Our target is a bacterial 4a-hydroxytetrahydrobiopterin dehydratase, an enzyme that helps recycle pterin cofactors. The site is a largely helical surface, where leucines lie among glutamates and lysines, with a hydrophobic loop at one end.

The target sequence: MKDEKWIERKYMFSDYLKGVEFVSEAAKLSEDHNHHPFILIQYKAVIITLSSWNAKGLTKLDFDLAKQFDELFLLNEKAIIRK

We begin with a 94-residue minibinder: SLRRELIRAFIEFLRAVKKAGRKARRFAEEMEKEFREAAKKGDKEALLEVVLKLLKKFILDMPIKDEKARERARKALREAIEALQEYAEDEDNN

Predicted starting complex, target first:
Amino acid sequence: MKDEKWIERKYMFSDYLKGVEFVSEAAKLSEDHNHHPFILIQYKAVIITLSSWNAKGLTKLDFDLAKQFDELFLLNEKAIIRK
Amino acid sequence: SLRRELIRAFIEFLRAVKKAGRKARRFAEEMEKEFREAAKKGDKEALLEVVLKLLKKFILDMPIKDEKARERARKALREAIEALQEYAEDEDNN
Repeated sequence: MKDEKWIERKYMFSDYLKGVEFVSEAAKLSEDHNHHPFILIQYKAVIITLSSWNAKGLTKLDFDLAKQFDELFLLNEKAIIRK
Repeated sequence: SLRRELIRAFIEFLRAVKKAGRKARRFAEEMEKEFREAAKKGDKEALLEVVLKLLKKFILDMPIKDEKARERARKALREAIEALQEYAEDEDNN
């Protein structure tokens, strides 16, 4: 329903395939924590929405996952490896 | 130099992970071995590649359960990411 609290992150990538790789890695983290966000790929944008409905709002797990997604984004978009 | 700063930051990150328990220590020891092999080459791109790979592996496998230890390791992780970005953007190979 509409009253759930959530965290939304929009990640902008310079390249479509960087976003796809990021999604694959984010999905692995989500599976390992048994906590699955909504993930939308909009070309070069990836939008992730986190919520813990069971706890009627956000939990520490939501915040911890969001931080890990942010770190993955930095490594994938700011990665130094040449093409 | 930026290369020296990256090496220092990554070693500090490994130290933080090693303090976080037996599983984390083994994880850090494996990372350190791979890091040192790449660092021996002296090549800028080899070092950047190995650090990027190992930081991603830490994030994906997250070997630390204790919250305080994880927070300390995450701070060191952020500093290593910044050092990686700075060295990568440097046009001089030091």

The binder meets the site through its third and fourth helices. All the structures and binding outcomes we will discuss come from computation, and none has been measured. Each candidate is made from the best design so far, which we call the reference, and compared with it. Mutations are always in the binder.

## Candidate 1: P63R

Pro63 sits in the loop between those helices and has no lasting contact with the target. With arginine there, predicted affinity rises. Arg63 forms a salt bridge with target Asp32 and rests against His33, so a long, positive side chain seems to reach a partner that proline cannot. P63R enters the reference.

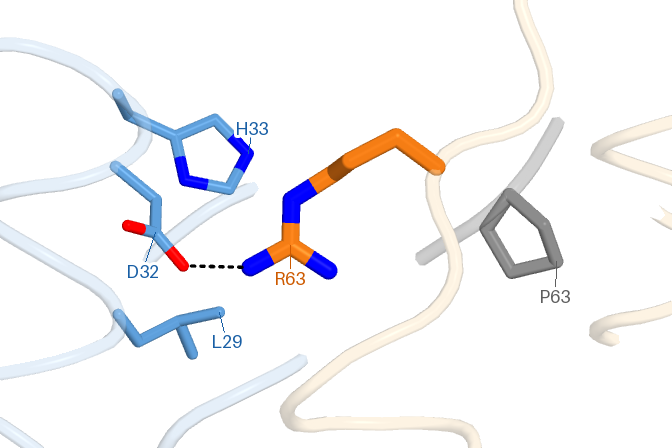
P63R near target Leu29, Asp32 and His33, with the old side chain in gray, the new one in orange and target residues in blue. The close-ups each come from a single predicted structure, whose polar contacts are dashed; the text goes by what most predictions agree on, which may be fewer bonds.

## Candidate 2: K53R

Lys53, on the third helix, also makes no consistent contact. Arginine ranks higher, and we keep it. Yet Arg53 doesn't engage the target either. Elsewhere, binder Arg78 gains a salt bridge to target Glu71, and Arg74 shifts from target Gln68 to Lys67. Any benefit is presumably indirect.

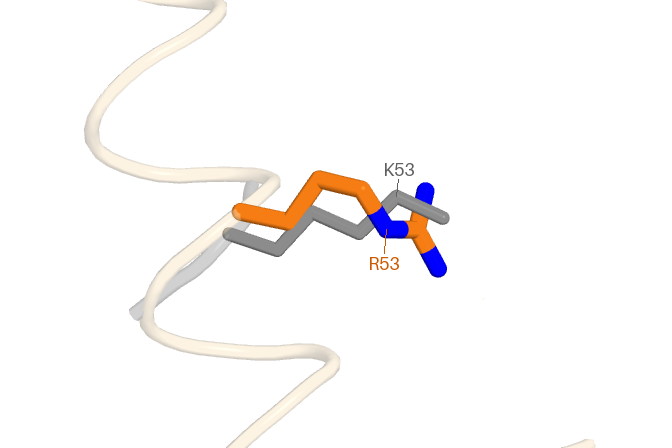
K53R, with no target residue near enough to draw.

## Candidate 3: L55Y

Leu55, on the same helix, lies against target Leu75. Swap in tyrosine, and the modelled interaction gets weaker. The ring still meets Leu75, but binder Glu67 loses its salt bridge to target Lys60. Perhaps the extra bulk nudges the binder out of position.

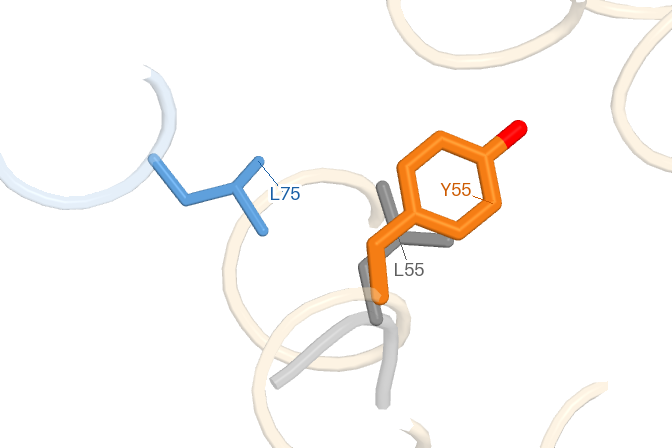
L55Y beside target Leu75.

## Candidate 4: R63N

We return to Arg63, which pairs with target Asp32 and leans on His33. Asparagine is expected to reduce affinity. It only grazes His33, and the salt bridge is gone. Like proline, it probably lacks the reach and charge that this spot rewards.

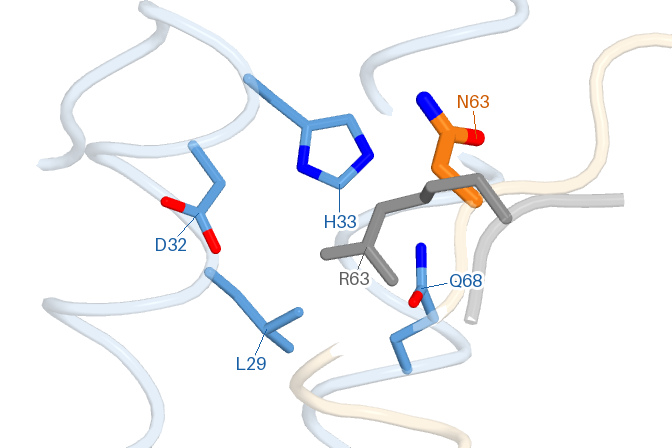
R63N with target Leu29, Asp32, His33 and Gln68.

## Candidate 5: K56R

Lys56, on the third helix, forms salt bridges with target Glu21 and Glu25, hydrogen-bonds to Asn76 and lies along Leu75. The arginine version ranks lower. It holds on to Glu25 and Asn76 but gives up Glu21 and Leu75. The charge is unchanged, so lysine's slim chain and compact tip likely fit these partners better.

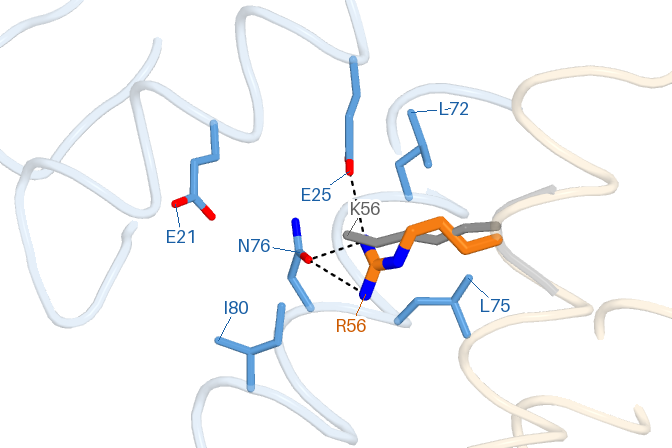
K56R among target Glu21, Glu25, Leu72, Leu75 and Asn76.

## Candidate 6: L55A

Now Leu55, which touches target Leu75, becomes alanine. Predicted affinity falls. Ala55 still meets Leu75, but binder Leu77 and Ile81 lose contact with target Glu71 and Leu74, respectively. Taken with the tyrosine result, this suggests that a medium-sized hydrophobic side chain seats the helices best.

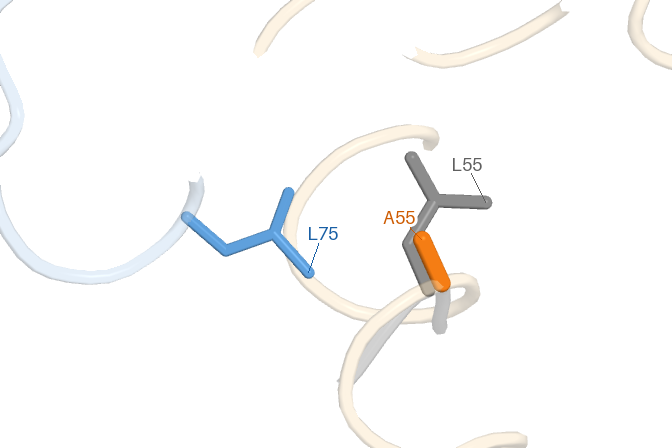
L55A next to target Leu75.

## Candidate 7: E67K

Binder Glu67, on the fourth helix, makes a salt bridge with target Lys60. Reversing its charge gives what is expected to be a weaker binder. The new lysine finds no stable partner, and binder Lys56 loses target Glu21. Repulsion from target Lys60 may be unsettling the pose.

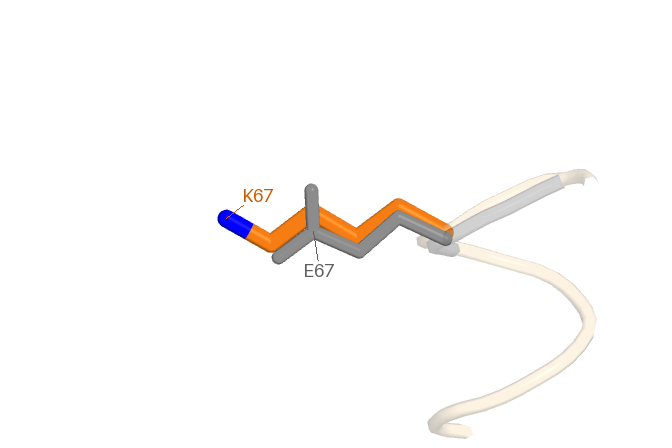
E67K, with the old binder laid onto the new pose and no target residue close enough to show.

## Candidate 8: I59F

Ile59, on the third helix, rests on target Glu71 and Leu72. With phenylalanine, the modelled interaction gets weaker. The ring keeps those contacts and adds target Leu29 and Gln68, but binder Leu60 comes off Leu72 and Lys56 loses Glu21. A larger side chain can touch more while apparently displacing its neighbours.

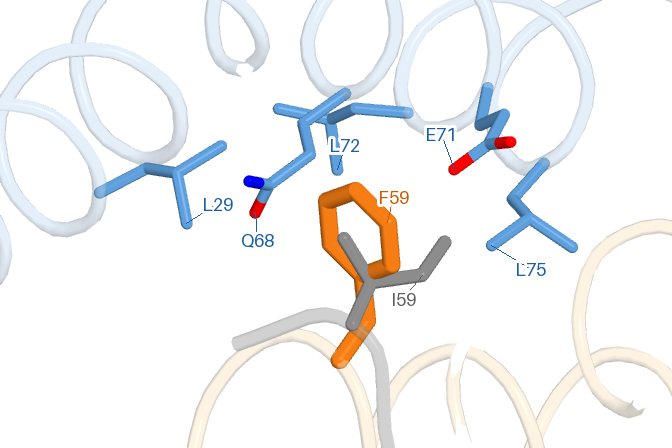
I59F with target Leu29, Gln68, Glu71, Leu72 and Leu75.

## Candidate 9: L60K

Next door, binder Leu60 sits against target Glu25 and Leu72. We put in lysine, and predicted affinity falls sharply. The binder can no longer be placed reliably, so there are no new contacts to read. A plausible cause is the cost of burying a charge against hydrophobic Leu72, even with a glutamate nearby.

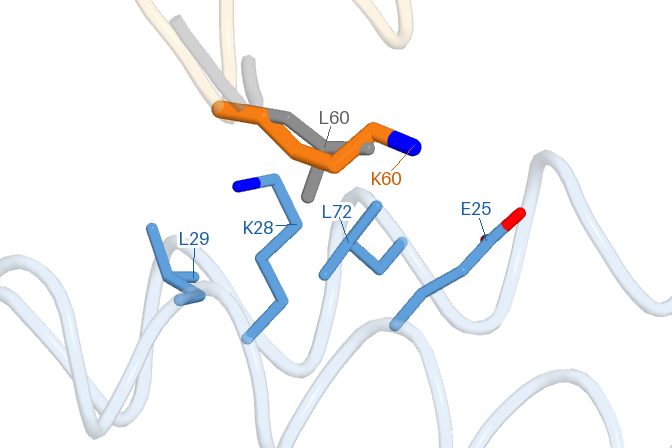
L60K near target Glu25, Lys28, Leu29 and Leu72.

## Candidate 10: R74L

Arg74, on the fourth helix, makes a salt bridge with target Glu71 and lies against Lys67, despite their like charges. Leucine here ranks far lower. It merely brushes Glu71, and binder Ile81 loses target Leu74. The bridge probably anchors this helix, outweighing any repulsion from Lys67.

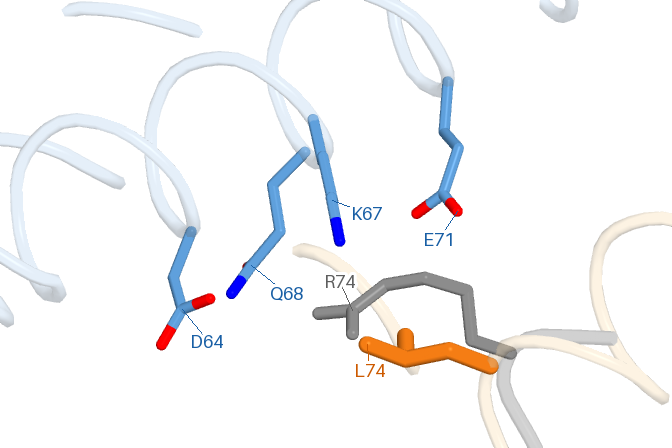
R74L with target Asp64, Lys67, Gln68 and Glu71.

## Candidate 11: L60I

Binder Leu60, in contact with target Glu25 and Leu72, now becomes its isomer, isoleucine. The change is expected to reduce affinity. Ile60 keeps both contacts and adds target Lys28, while binder Arg74 leaves target Lys67. The contacts don't readily explain the loss. Leucine's shape may matter as well as its hydrophobicity, since isoleucine branches closer to the backbone.

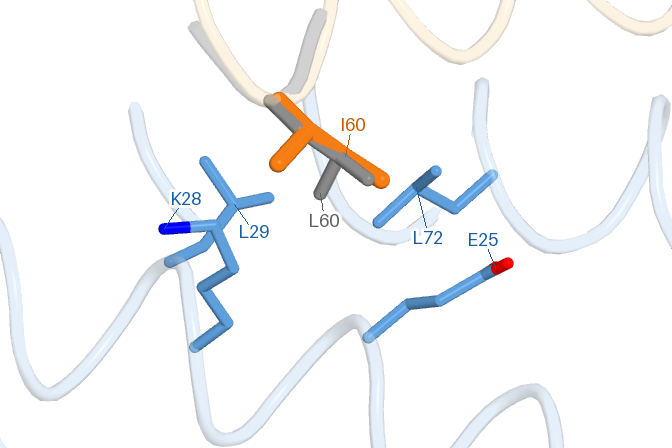
L60I beside target Glu25, Lys28, Leu29 and Leu72.

## Candidate 12: L52V

Leu52, on the third helix, touches target Leu75 and Ile81. With valine, the modelled interaction gets stronger, and L52V joins the reference. Val52 retains only Leu75. Binder Arg74 picks up target Gln68, while binder Ile59 loses Glu71 and Glu67 loses its bridge to target Lys60. The smaller side chain may let the helices settle differently, though the contacts give no clear reason for the gain.

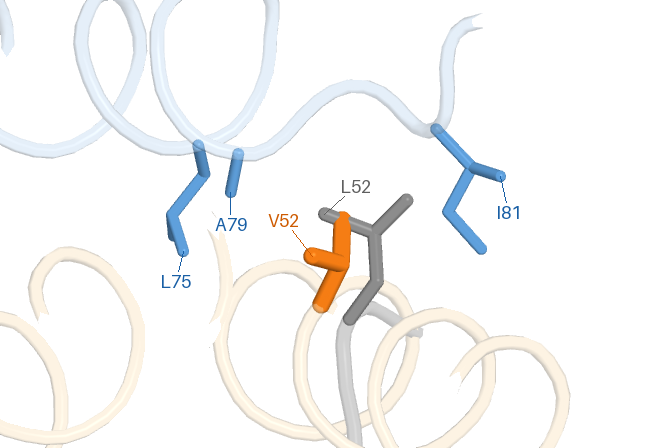
L52V with target Leu75, Ala79 and Ile81.

## Candidate 13: E49N

In the current reference, Glu49 on the third helix has no persistent contact. Asparagine leaves predicted affinity about where it was. It just skims target Ile80, so the charge here seems to matter little. We stay with glutamate.

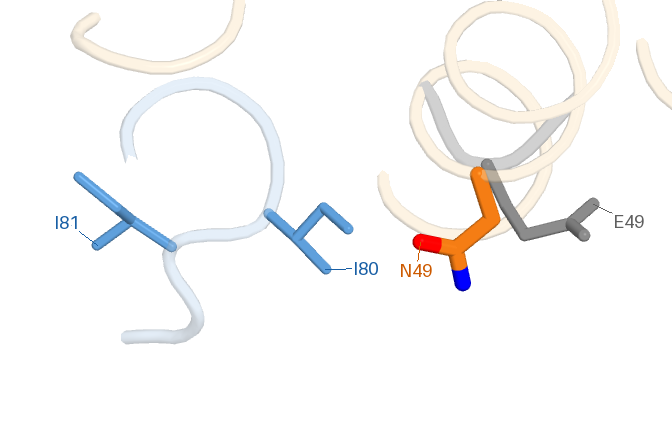
E49N near target Ile80 and Ile81.

## Candidate 14: L77V

Leu77, on the fourth helix, only grazes target Glu71. Valine ranks about level with it, and the reference stands. The contact remains just as light, which suggests there is little packing here to lose.

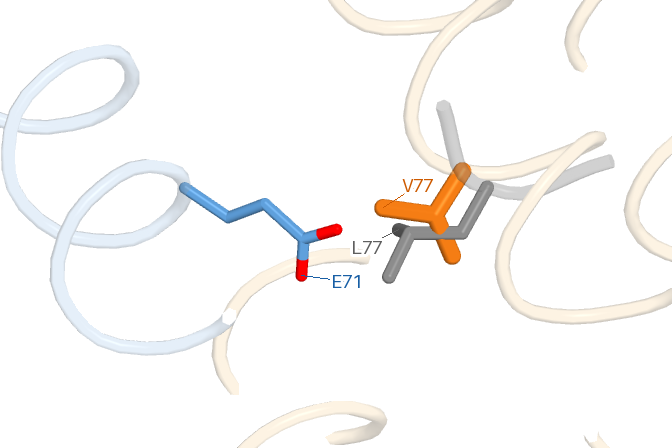
L77V beside target Glu71.

## Candidate 15: K56H

Back to Lys56, with its links to target Glu21, Glu25, Leu75 and Asn76. The histidine version is expected to be a much weaker binder. His56 touches Leu75 and hydrogen-bonds to Glu25, but the salt bridges and the Asn76 bond disappear. Binder Asp61 also loses target Lys28. Shorter and mostly neutral, histidine likely fails on both reach and charge, whereas arginine keeps part of the network.

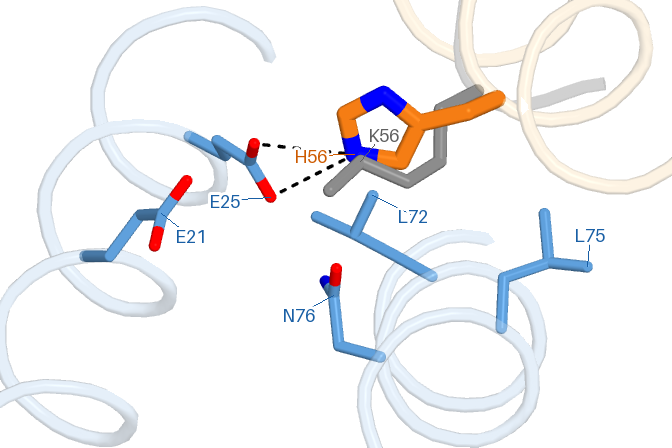
K56H among target Glu21, Glu25, Leu72, Leu75 and Asn76.

## Candidate 16: E45D

Glu45, on the third helix, makes no regular contact with the target. Shortening it to aspartate leaves the modelled interaction essentially unchanged. Asp45 finds no partner either, and we keep the reference.

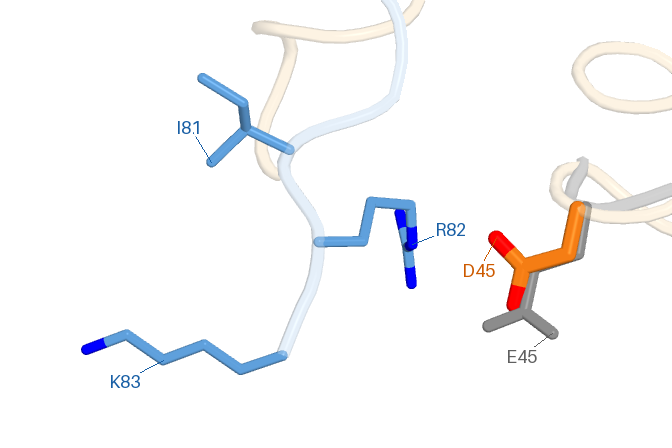
E45D near target Ile81, Arg82 and Lys83.

## Candidate 17: D61F

Asp61, at the end of the third helix, forms a salt bridge with target Lys28. With phenylalanine, predicted affinity holds roughly steady, so aspartate stays. The ring lies against Lys28, and packing along the lysine's carbon chain may make up for the lost charge pair.

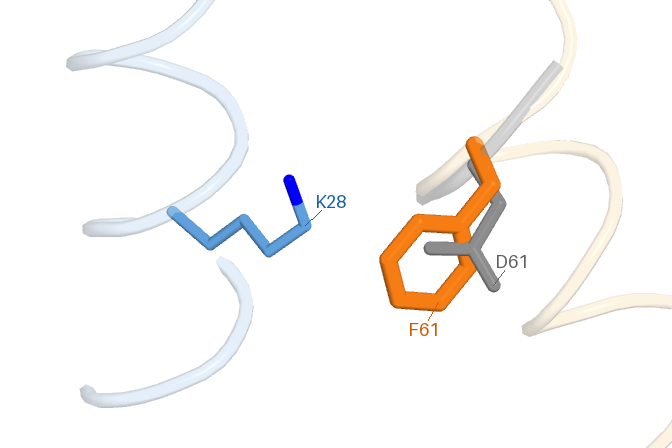
D61F beside target Lys28.

## Candidate 18: K56L/L84R

Here we change Lys56, which contacts target Glu21, Glu25, Leu75 and Asn76, along with Leu84, which rests on target Ala79 from the fourth helix. Predicted affinity falls steeply, and no trustworthy pose emerges. Removing the lysine's charge could be enough, given the histidine result. But putting arginine against a hydrophobic loop could also hurt, and we cannot separate the effects.

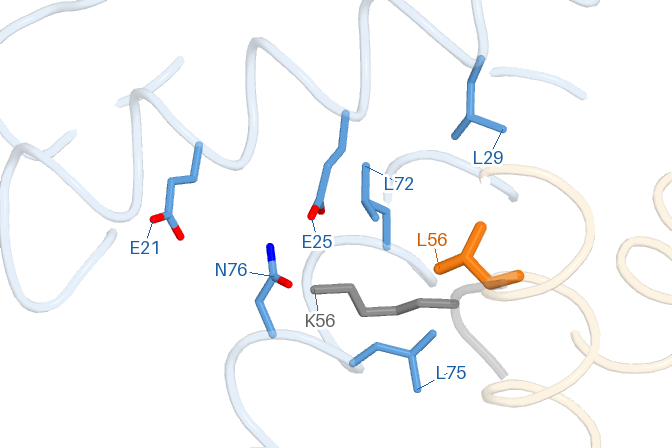
K56L with target Glu21, Glu25, Leu29, Leu72, Leu75 and Asn76.

## Candidate 19: E45K/Q85V

Glu45 has no lasting contact, and Gln85, on the fourth helix, lightly touches target Leu74 and Lys78. Together, these mutations are expected to enhance affinity greatly, and both enter the reference. Lys45 now lies against target Ile81, Val85 rests on Lys78, and binder Val52 gains Ala79. Closer packing around the target's loop is a likely reason, but neither mutation is tested alone, so neither can take the credit.

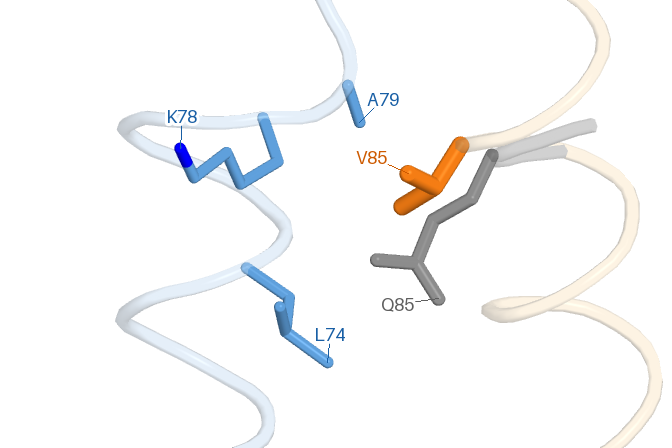
Q85V with target Leu74, Lys78 and Ala79.

## What this target wants

The best design overall carries E45K/L52V/K53R/P63R/Q85V. It ranks far higher than the start, and its interface is predicted with confidence.

Its sequence: SLRRELIRAFIEFLRAVKKAGRKARRFAEEMEKEFREAAKKGDKKALLEVVVRLLKKFILDMRIKDEKARERARKALREAIEALVEYAEDEDNN

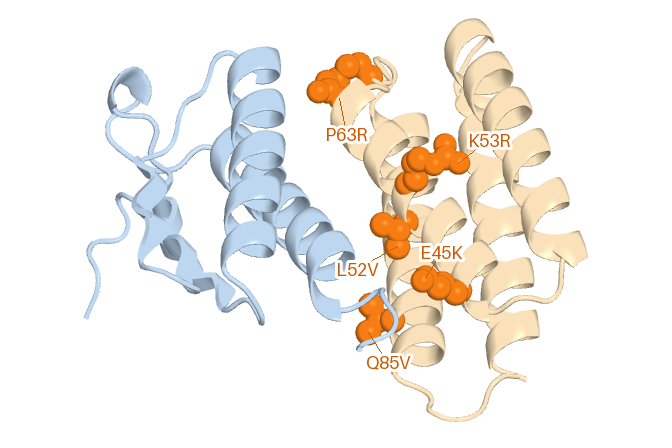
The final complex, with the target in pale blue, the binder in pale orange and side chains that differ from the start as orange spheres.

The predictions favor a hydrophobic core of well-fitted aliphatic side chains. Binder Val52, Leu55 and Ile81 cover target Leu75, while Ile59 and Leu60 cover Leu72. Size and shape appear to count, with valine preferred at 52, leucine at 55 and 60, and isoleucine at 59.

Around that core, they favor long, positive side chains facing the target's acids: Lys56 for Glu21 and Glu25, Arg74 for Glu71, and Arg63 for Asp32. At the loop end, they favor Lys45 and Val85 as a pair, packed on target Ile81 and Lys78. Arg53 helps for reasons we cannot see, and positions 49, 61 and 77 tolerate the changes tried.

What the predictions warn against is an aromatic ring at binder position 55 or 59, alanine at 55, and lysine at 60 or 67. They also argue against replacing Lys56, even with arginine, or giving up the salt bridges of Arg63 and Arg74.